# An antibody Fv against a polyhydroxyalkanoic acid system protein

The target is a polyhydroxyalkanoic acid system family protein from the Terrabacteria group, or possibly one domain of it. The site combines a largely hydrophobic helical segment with a neighbouring strand, adjoining loops and the amino terminus.

Target sequence: MPKSTVTVPHTLGKEEALNRLTGLLSQAKAQYGDRITDVHENWTESGGTFSFKAMNFTICGSLDVTDTDVEINGEYPWAAKPFQGTIEATLRERAERLLA

Starting antibody: VH: DVQLQESGPSLVKPSQTLSLTCSVTGDSVARNYWSWIRKFPGNRLEYMGFVGTDGETDYNPSLKSRISITRDTSKNQYYLDLNSVTTEDTATYYCANWHLEYWGQGTLVTVSA VL: DIVLTQSPATLSVTPGNSVSLSCRASQSVSSILHWYQQKSHESPRLLIKYASQLHSGIPSRFSGSGSGTDFTLSINSVETEDFGMYFCQQSYSFPATFGGGTKLEIK

Co-folded model of the target and the binder:
Amino acid sequence: MPKSTVTVPHTLGKEEALNRLTGLLSQAKAQYGDRITDVHENWTESGGTFSFKAMNFTICGSLDVTDTDVEINGEYPWAAKPFQGTIEATLRERAERLLA
Amino acid sequence: DVQLQESGPSLVKPSQTLSLTCSVTGDSVARNYWSWIRKFPGNRLEYMGFVGTDGETDYNPSLKSRISITRDTSKNQYYLDLNSVTTEDTATYYCANWHLEYWGQGTLVTVSA
Amino acid sequence: DIVLTQSPATLSVTPGNSVSLSCRASQSVSSILHWYQQKSHESPRLLIKYASQLHSGIPSRFSGSGSGTDFTLSINSVETEDFGMYFCQQSYSFPATFGGGTKLEIK
């Protein structure tokens, strides 16, 4: 299984960063329309888990939130490998905007 | 309209290196991922590995120490090198795109003394 | 590696009848399983992608179903041109793997 890790620094502290990240994929879905479907998110005090469907692939992952960083981890079917860079860039851009 | 075509020797001696070329038309070798597959006598198919954008490669673990897949984007070609062959490497070799939608015609390579 | 087990190994059928071919995976491949036809001296031909999506240019008498570990290729009203080998293939986990094939032959 191909894996991705995206790390985004911030200066907000853990609690505020987490509050801003709630709904990250649901907000991305609103921007990208039906290209991302079946969004599921489950949040905890220090991060969360997520899944969504893009182009016939179910992508799963987790977030870990600290006082200074958010680490986003994703896992893909091997067939999705050519799209990995686009997925990573999109997640990085969205998280950077939310944490600014 | 993507077309792939394998070329290379049909006979290779044991312990030598099997070297094949895939020529691609209708698409860019530089911008996509490309695969090698082989079919043994008895209809068993084996995915061998790929070369992708920026020259990224990965290989079937069963072949990892012996296989190399490279490309020449100026010729729009990619290549298979399989080292130290034995008679068990006798197979029809195919090149194909990432999605395994477009295949070459296949080339039979026999490994024999 | 994910092992794909196809059954039956050989299927004899009279043209006009319908058949189903089975592919079982050793672990879940989600829906990332594809079906190919290969006739003698030809390259594999993609029939069904992602378990159930008919590939462009393939006759509608072909269909696919299943997810996870259990998959079926169905051919309604087999025609003489349909005889040959059929393979399933997964791209869920590297390396991609193929089933051992089902030979479809005239009864």

On the target, Trp78, Ala79, Lys81, Pro82 and Phe83 are helical, Phe57 and Thr58 lie in a strand, and Met1, Asn56 and Pro77 lie in loops. Antibody residues are marked heavy or light and numbered sequentially along each chain.

All structures and binding outcomes here come from computation, and none has been measured experimentally. Each step mutates the best design so far, called the parent, and is compared with it.

## The light-chain loops around target Trp78

Step 1 combines heavy H99F + light F94N. Heavy His99, in CDR-H3, has no steady contact with the target, while light Phe94, in CDR-L3, rests against target Trp78. Predicted affinity is higher, and the variant becomes the parent. Heavy Phe99 grazes target Phe83, and target Trp78 keeps its contact at light 94 while gaining a hydrogen bond to heavy Asp58. Either the added hydrophobic surface or the more polar setting of the indole could be responsible.

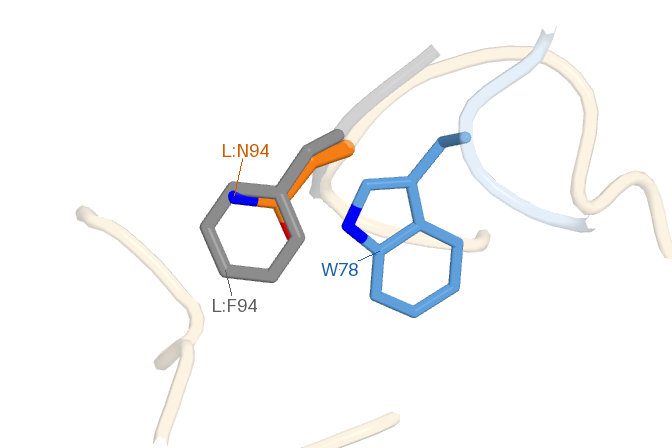
Light F94N beside target Trp78, with the old side chain gray, the new one orange and the target blue. In every panel, a dashed line is a polar contact in that particular model; only those that persist from model to model count as bonds in the text.

Step 2 makes light I32Y + Y92L. Light Ile32, in CDR-L1, touches target Phe57 and Pro77. Light Tyr92 lies against target Met1 and Pro77 and shares a backbone hydrogen bond with target Trp78. The variant scores about level with the parent, which stays. Both replacements preserve these contacts, and light Tyr32 adds a hydrogen bond to the backbone of target Thr58. The bond from heavy Asp58 disappears, perhaps cancelling the gain.

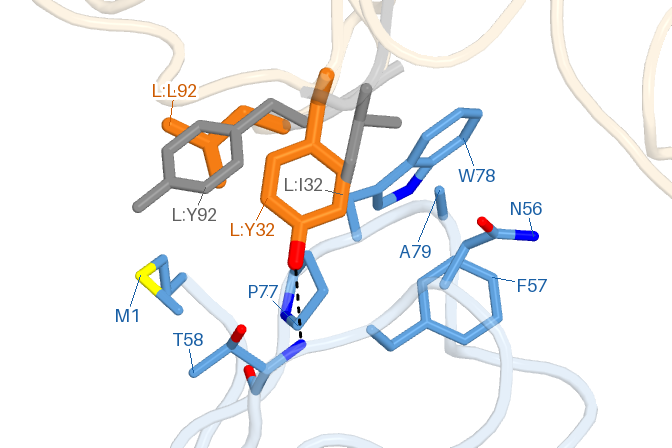
Light I32Y + Y92L near target Met1, Phe57, Thr58, Pro77 and Trp78.

Step 3, light Y92W + S93P, replaces the same tyrosine and the adjacent serine, which only brushes target Trp78. The variant is predicted to bind much worse and is dropped. It cannot be placed reliably on the target. Proline may distort the backbone that pairs with target Trp78, or the new tryptophan may be too bulky.

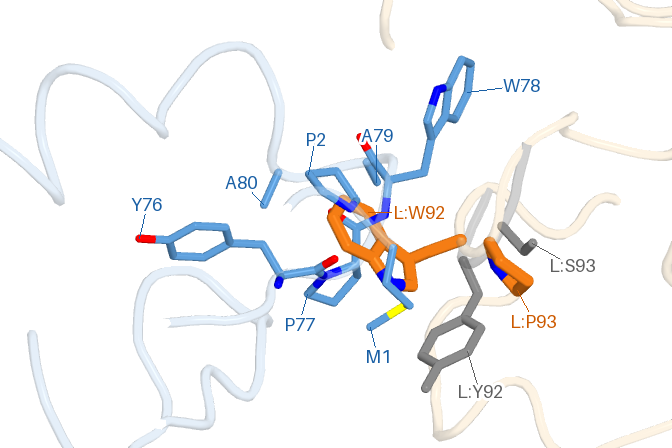
Light Y92W + S93P laid onto the parent's pose, near target Met1, Pro77 and Trp78.

Step 4 tries light I32Y + Y92L + N94F, changing the two residues flanking target Pro77 and the asparagine against target Trp78. Predicted affinity is essentially unchanged, so the parent remains. The contacts resemble those of step 2, with light Phe94 now meeting the indole. In this background, asparagine and phenylalanine appear about equally suitable at light 94.

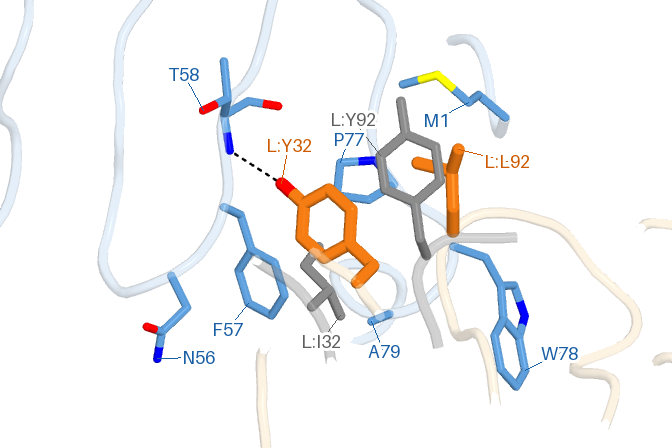
Light I32Y + Y92L from step 4, with target Met1, Phe57, Thr58, Pro77 and Trp78.

## The heavy chain along the target helix

Step 5 pairs heavy W98V + light S91M. Heavy Trp98, in CDR-H3, covers target Trp78, Ala79 and Pro82 and hydrogen-bonds to the Ala79 backbone. Light Ser91 touches target Trp78 and makes a backbone bond with target Ala79. The variant scores below the parent and is set aside. Heavy Val98 retains only a faint contact with target Pro82. Light Met91 adds packing against target Ala79, and heavy Asp58 gains contact with target Trp78 and a salt bridge to target Lys81. These additions probably cannot replace the broad ring and hydrogen-bond donor of tryptophan.

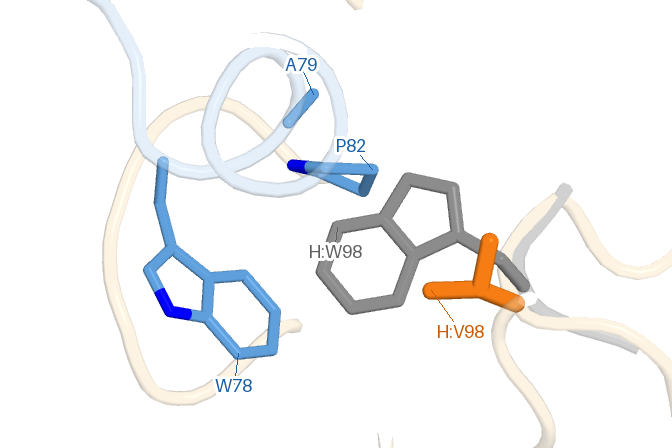
Heavy W98V facing target Trp78, Ala79 and Pro82.

Step 6 introduces heavy Y33L + light S93G. Heavy Tyr33, in CDR-H1, sits against target Pro82, and light Ser93 skims target Trp78. A much weaker binder is expected, and the parent is kept. Both new residues retain the same partners, so the contacts do not explain the drop. Leucine may suit a proline ring less well than an aromatic face does, or glycine may loosen CDR-L3.

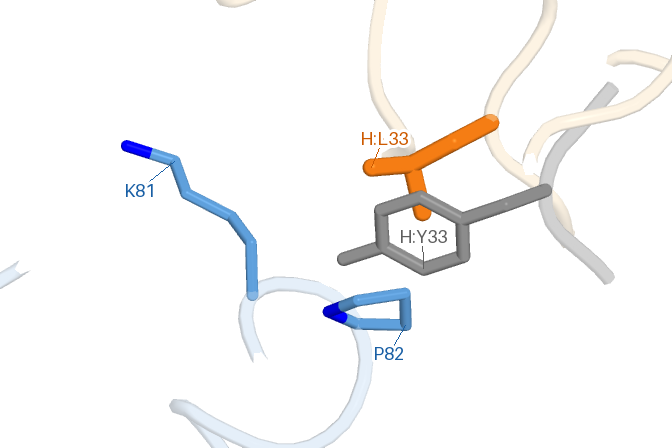
Heavy Y33L beside target Lys81 and Pro82.

Step 7, heavy F99S + light I32A, alters the ring that grazes target Phe83 and the isoleucine against target Phe57 and Pro77. Predicted affinity is far lower, and neither mutation is retained. No dependable binding geometry emerges. Both mutations remove hydrophobic surface, plausibly weakening the hold on the helix and the strand together.

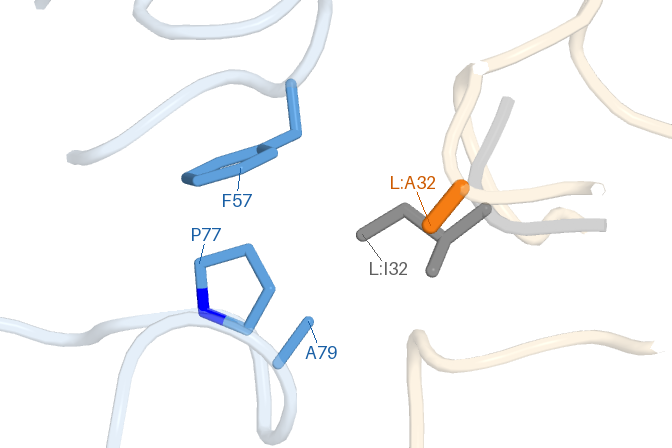
Light I32A with target Phe57, Pro77 and Ala79.

## CDR-L3 between target Met1 and Ala79

Step 8 makes light Y92K + N94T + A96G. Light Tyr92 covers target Met1 and Pro77, while light Asn94 and Ala96 both touch target Trp78. The variant is predicted to bind worse and is discarded. Light Lys92 keeps only the backbone bond, light Thr94 still meets the indole, and light Gly96 hardly reaches it. The heavy Asp58 hydrogen bond is lost, as is the contact of light Ile32 with target Phe57. Thinner nonpolar packing is a likely cause.

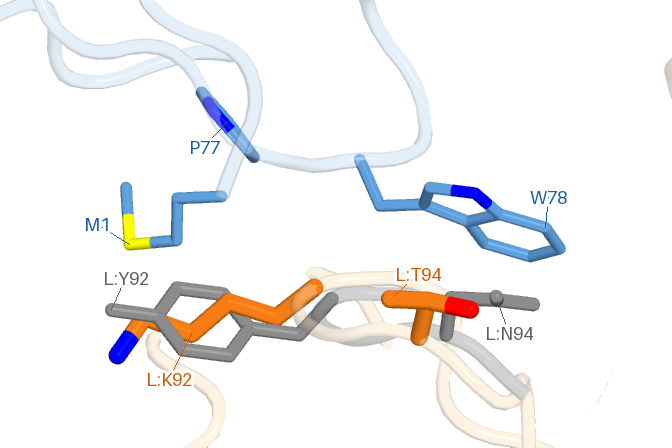
Light Y92K + N94T near target Met1, Pro77 and Trp78.

Step 9 makes light I32Y + Y92L + A96F, changing the pair around target Pro77 and the alanine against target Trp78. This variant scores above the parent and replaces it. Light Tyr32 again bonds to the backbone of target Thr58, and light Phe96 reaches both target Trp78 and Ala79. The indole loses contact with heavy Tyr47 and trades its hydrogen bond to heavy Asp58 for packing. Only light A96F separates this design from step 2, so it accounts for the gain in this background, probably by filling space beside the indole.

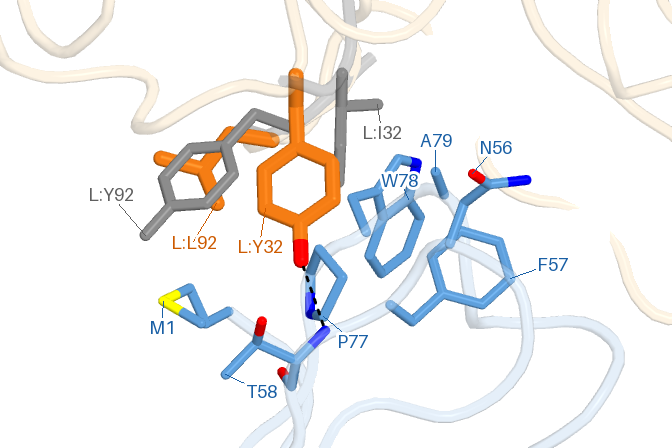
Light I32Y + Y92L from step 9, with target Met1, Phe57, Thr58, Pro77 and Trp78.

Step 10 applies light S93L + N94F, where the serine brushes target Trp78 and the asparagine lies against it. The result is expected to be a stronger binder and is carried forward. Light Leu93 reaches target Met1, and light Phe94 meets target Trp78. Heavy Tyr33 gains contact with target Lys81, while heavy Asp58 loses its packing against the indole. Since light N94F made little difference in step 4, the leucine-methionine contact is an attractive explanation, but the background has changed and neither mutation is isolated here.

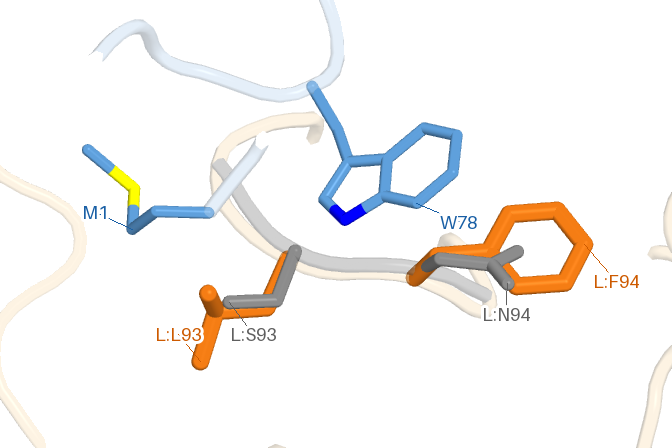
Light S93L + N94F beside target Met1 and Trp78.

## The target strand and the walls around its tryptophan

Step 11 tests light Y32R + F94R + F96Y. Light Tyr32 touches target Phe57 and Pro77 and bonds to target Thr58, and both phenylalanines flank target Trp78. The variant scores far below the parent and is not kept. Its position on the target is uncertain. Two charged side chains are probably costly to bury against these nonpolar surfaces, and the hydroxyl at light 96 may lack a partner.

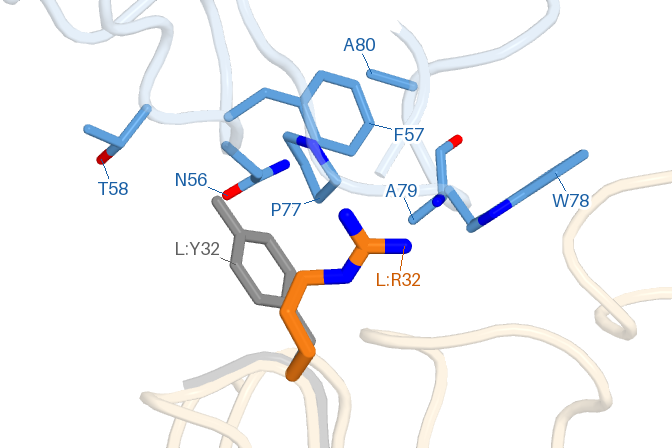
Light Y32R laid onto the parent's pose, near target Phe57, Thr58 and Pro77.

Step 12 combines heavy E56F + light Y32L. Heavy Glu56, in CDR-H2, forms a salt bridge with target Lys81, and light Tyr32 spans the target's strand and Pro77. Predicted affinity is much lower, leaving the parent in place. The modelled complex is too uncertain to show new contacts. Phenylalanine cannot form the salt bridge, nor can a leucine side chain bond to target Thr58, so either loss could matter.

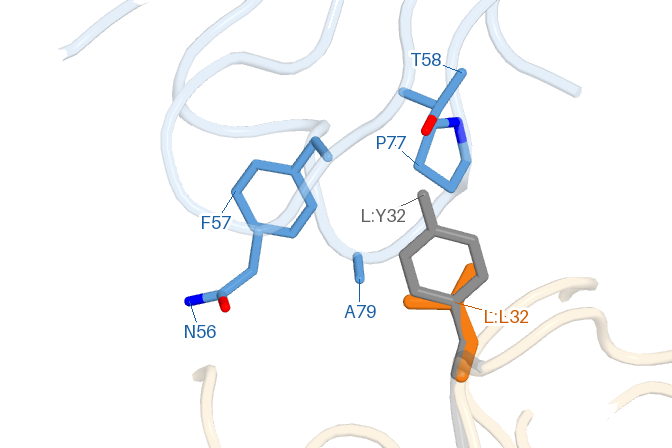
Light Y32L laid onto the parent's pose, with target Asn56, Phe57, Thr58 and Pro77.

Step 13 makes light S91F + L93V + F96Y. Light Ser91 touches target Ala79 and bonds to its backbone, light Leu93 meets target Met1, and light Phe96 meets target Trp78. The variant is predicted to bind far worse and is abandoned. No trustworthy pose is found. Extra bulk at light 91 and 96 may crowd the helix. Light F96Y also appears in step 11, but never alone, so its share is unknown.

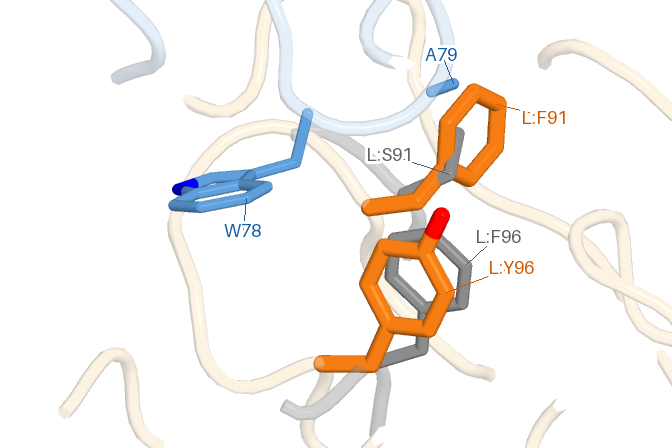
Light S91F + F96Y beside target Trp78 and Ala79.

Step 14 pairs heavy F50G + light Y32H. Heavy Phe50, in CDR-H2, rests against target Trp78, while light Tyr32 engages target Phe57, Thr58 and Pro77. This design is expected to be a far weaker binder, and the parent stands. Heavy Gly50 makes no steady contact, and light His32 keeps the packing but not the hydrogen bond. Heavy Tyr33 also loses target Lys81. New contacts from heavy Asp58 to target Trp78 and from light Phe96 to target Ala79 apparently fail to compensate for the missing ring and bond.

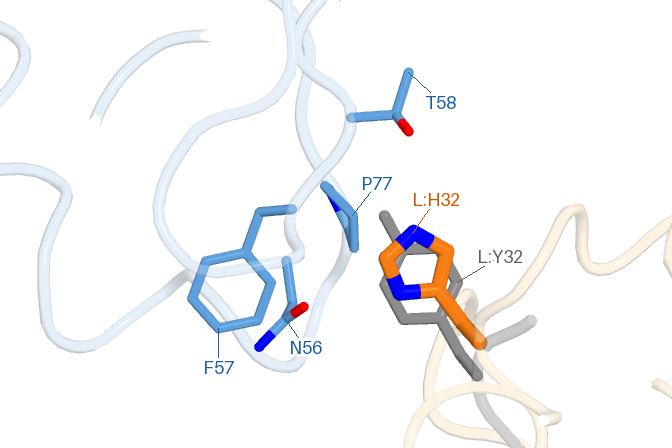
Light Y32H facing target Asn56, Phe57, Thr58 and Pro77.

Step 15 introduces heavy D58P + light L93G. Heavy Asp58, in CDR-H2, now only skims target Trp78, and light Leu93 lies against target Met1. Predicted affinity is lower, so the mutations are dropped. Heavy Pro58 gains packing against target Trp78, but heavy Trp98 loses it, and light Gly93 gives up target Met1 and merely grazes the indole. Lost packing or altered backbone flexibility in either loop may be responsible.

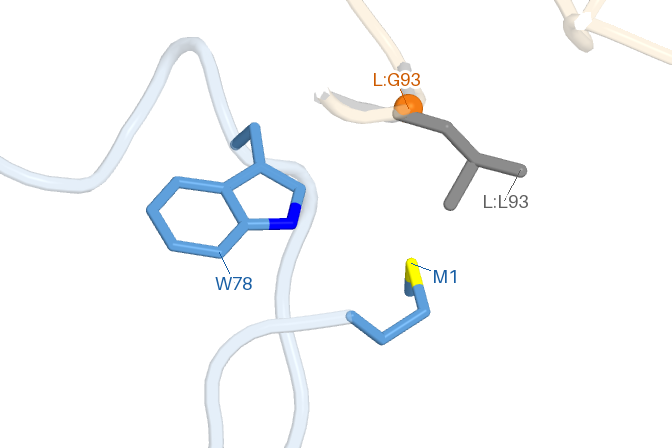
Light L93G near target Met1 and Trp78.

## The interface as a whole

The best design is that of step 10, which is predicted to bind far better than the start and has a confidently modelled interface. It carries heavy H99F and light I32Y + Y92L + S93L + A96F, with light 94 restored to phenylalanine.

Final antibody: VH: DVQLQESGPSLVKPSQTLSLTCSVTGDSVARNYWSWIRKFPGNRLEYMGFVGTDGETDYNPSLKSRISITRDTSKNQYYLDLNSVTTEDTATYYCANWFLEYWGQGTLVTVSA VL: DIVLTQSPATLSVTPGNSVSLSCRASQSVSSYLHWYQQKSHESPRLLIKYASQLHSGIPSRFSGSGSGTDFTLSINSVETEDFGMYFCQQSLLFPFTFGGGTKLEIK

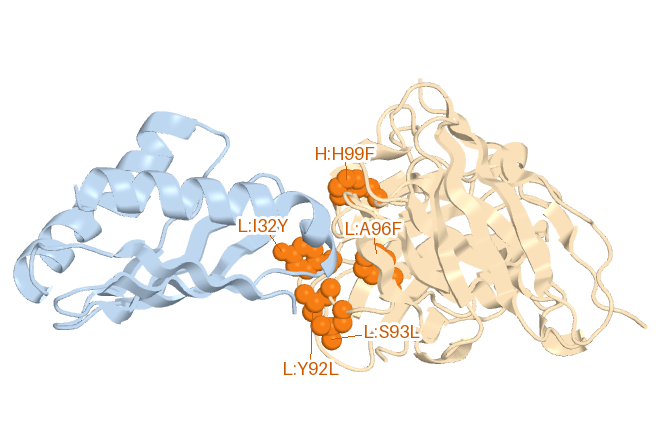
The final complex, with the target pale blue, the antibody pale orange and side chains that differ from the start as orange spheres.

The predictions favor an aromatic enclosure for target Trp78, built from heavy Phe50 and Trp98 and light Phe94 and Phe96. Phenylalanine at light 96 has the clearest individual support, while light 94 also tolerates asparagine. Light Ser91 and Leu92 secure this segment through backbone hydrogen bonds to target Ala79 and Trp78.

Along the helix, the favored design sets the rings of heavy Tyr33 and Trp98 against target Lys81 and Pro82, heavy Phe99 against target Phe83, and acidic heavy Glu56 against the lysine's charge. Near the strand, light Tyr32 offers both a ring and a hydrogen bond, and light Tyr50 and Gln53, never varied, engage target Asn56. Leucines at light 92 and 93 cover target Met1.

The predictions disfavor shrinking the aromatic contacts, putting charges against nonpolar patches, removing the salt bridge, enlarging light 91, and introducing glycine or proline into the contact loops. Each of these changes comes with other mutations, so the cautions describe patterns rather than isolated effects.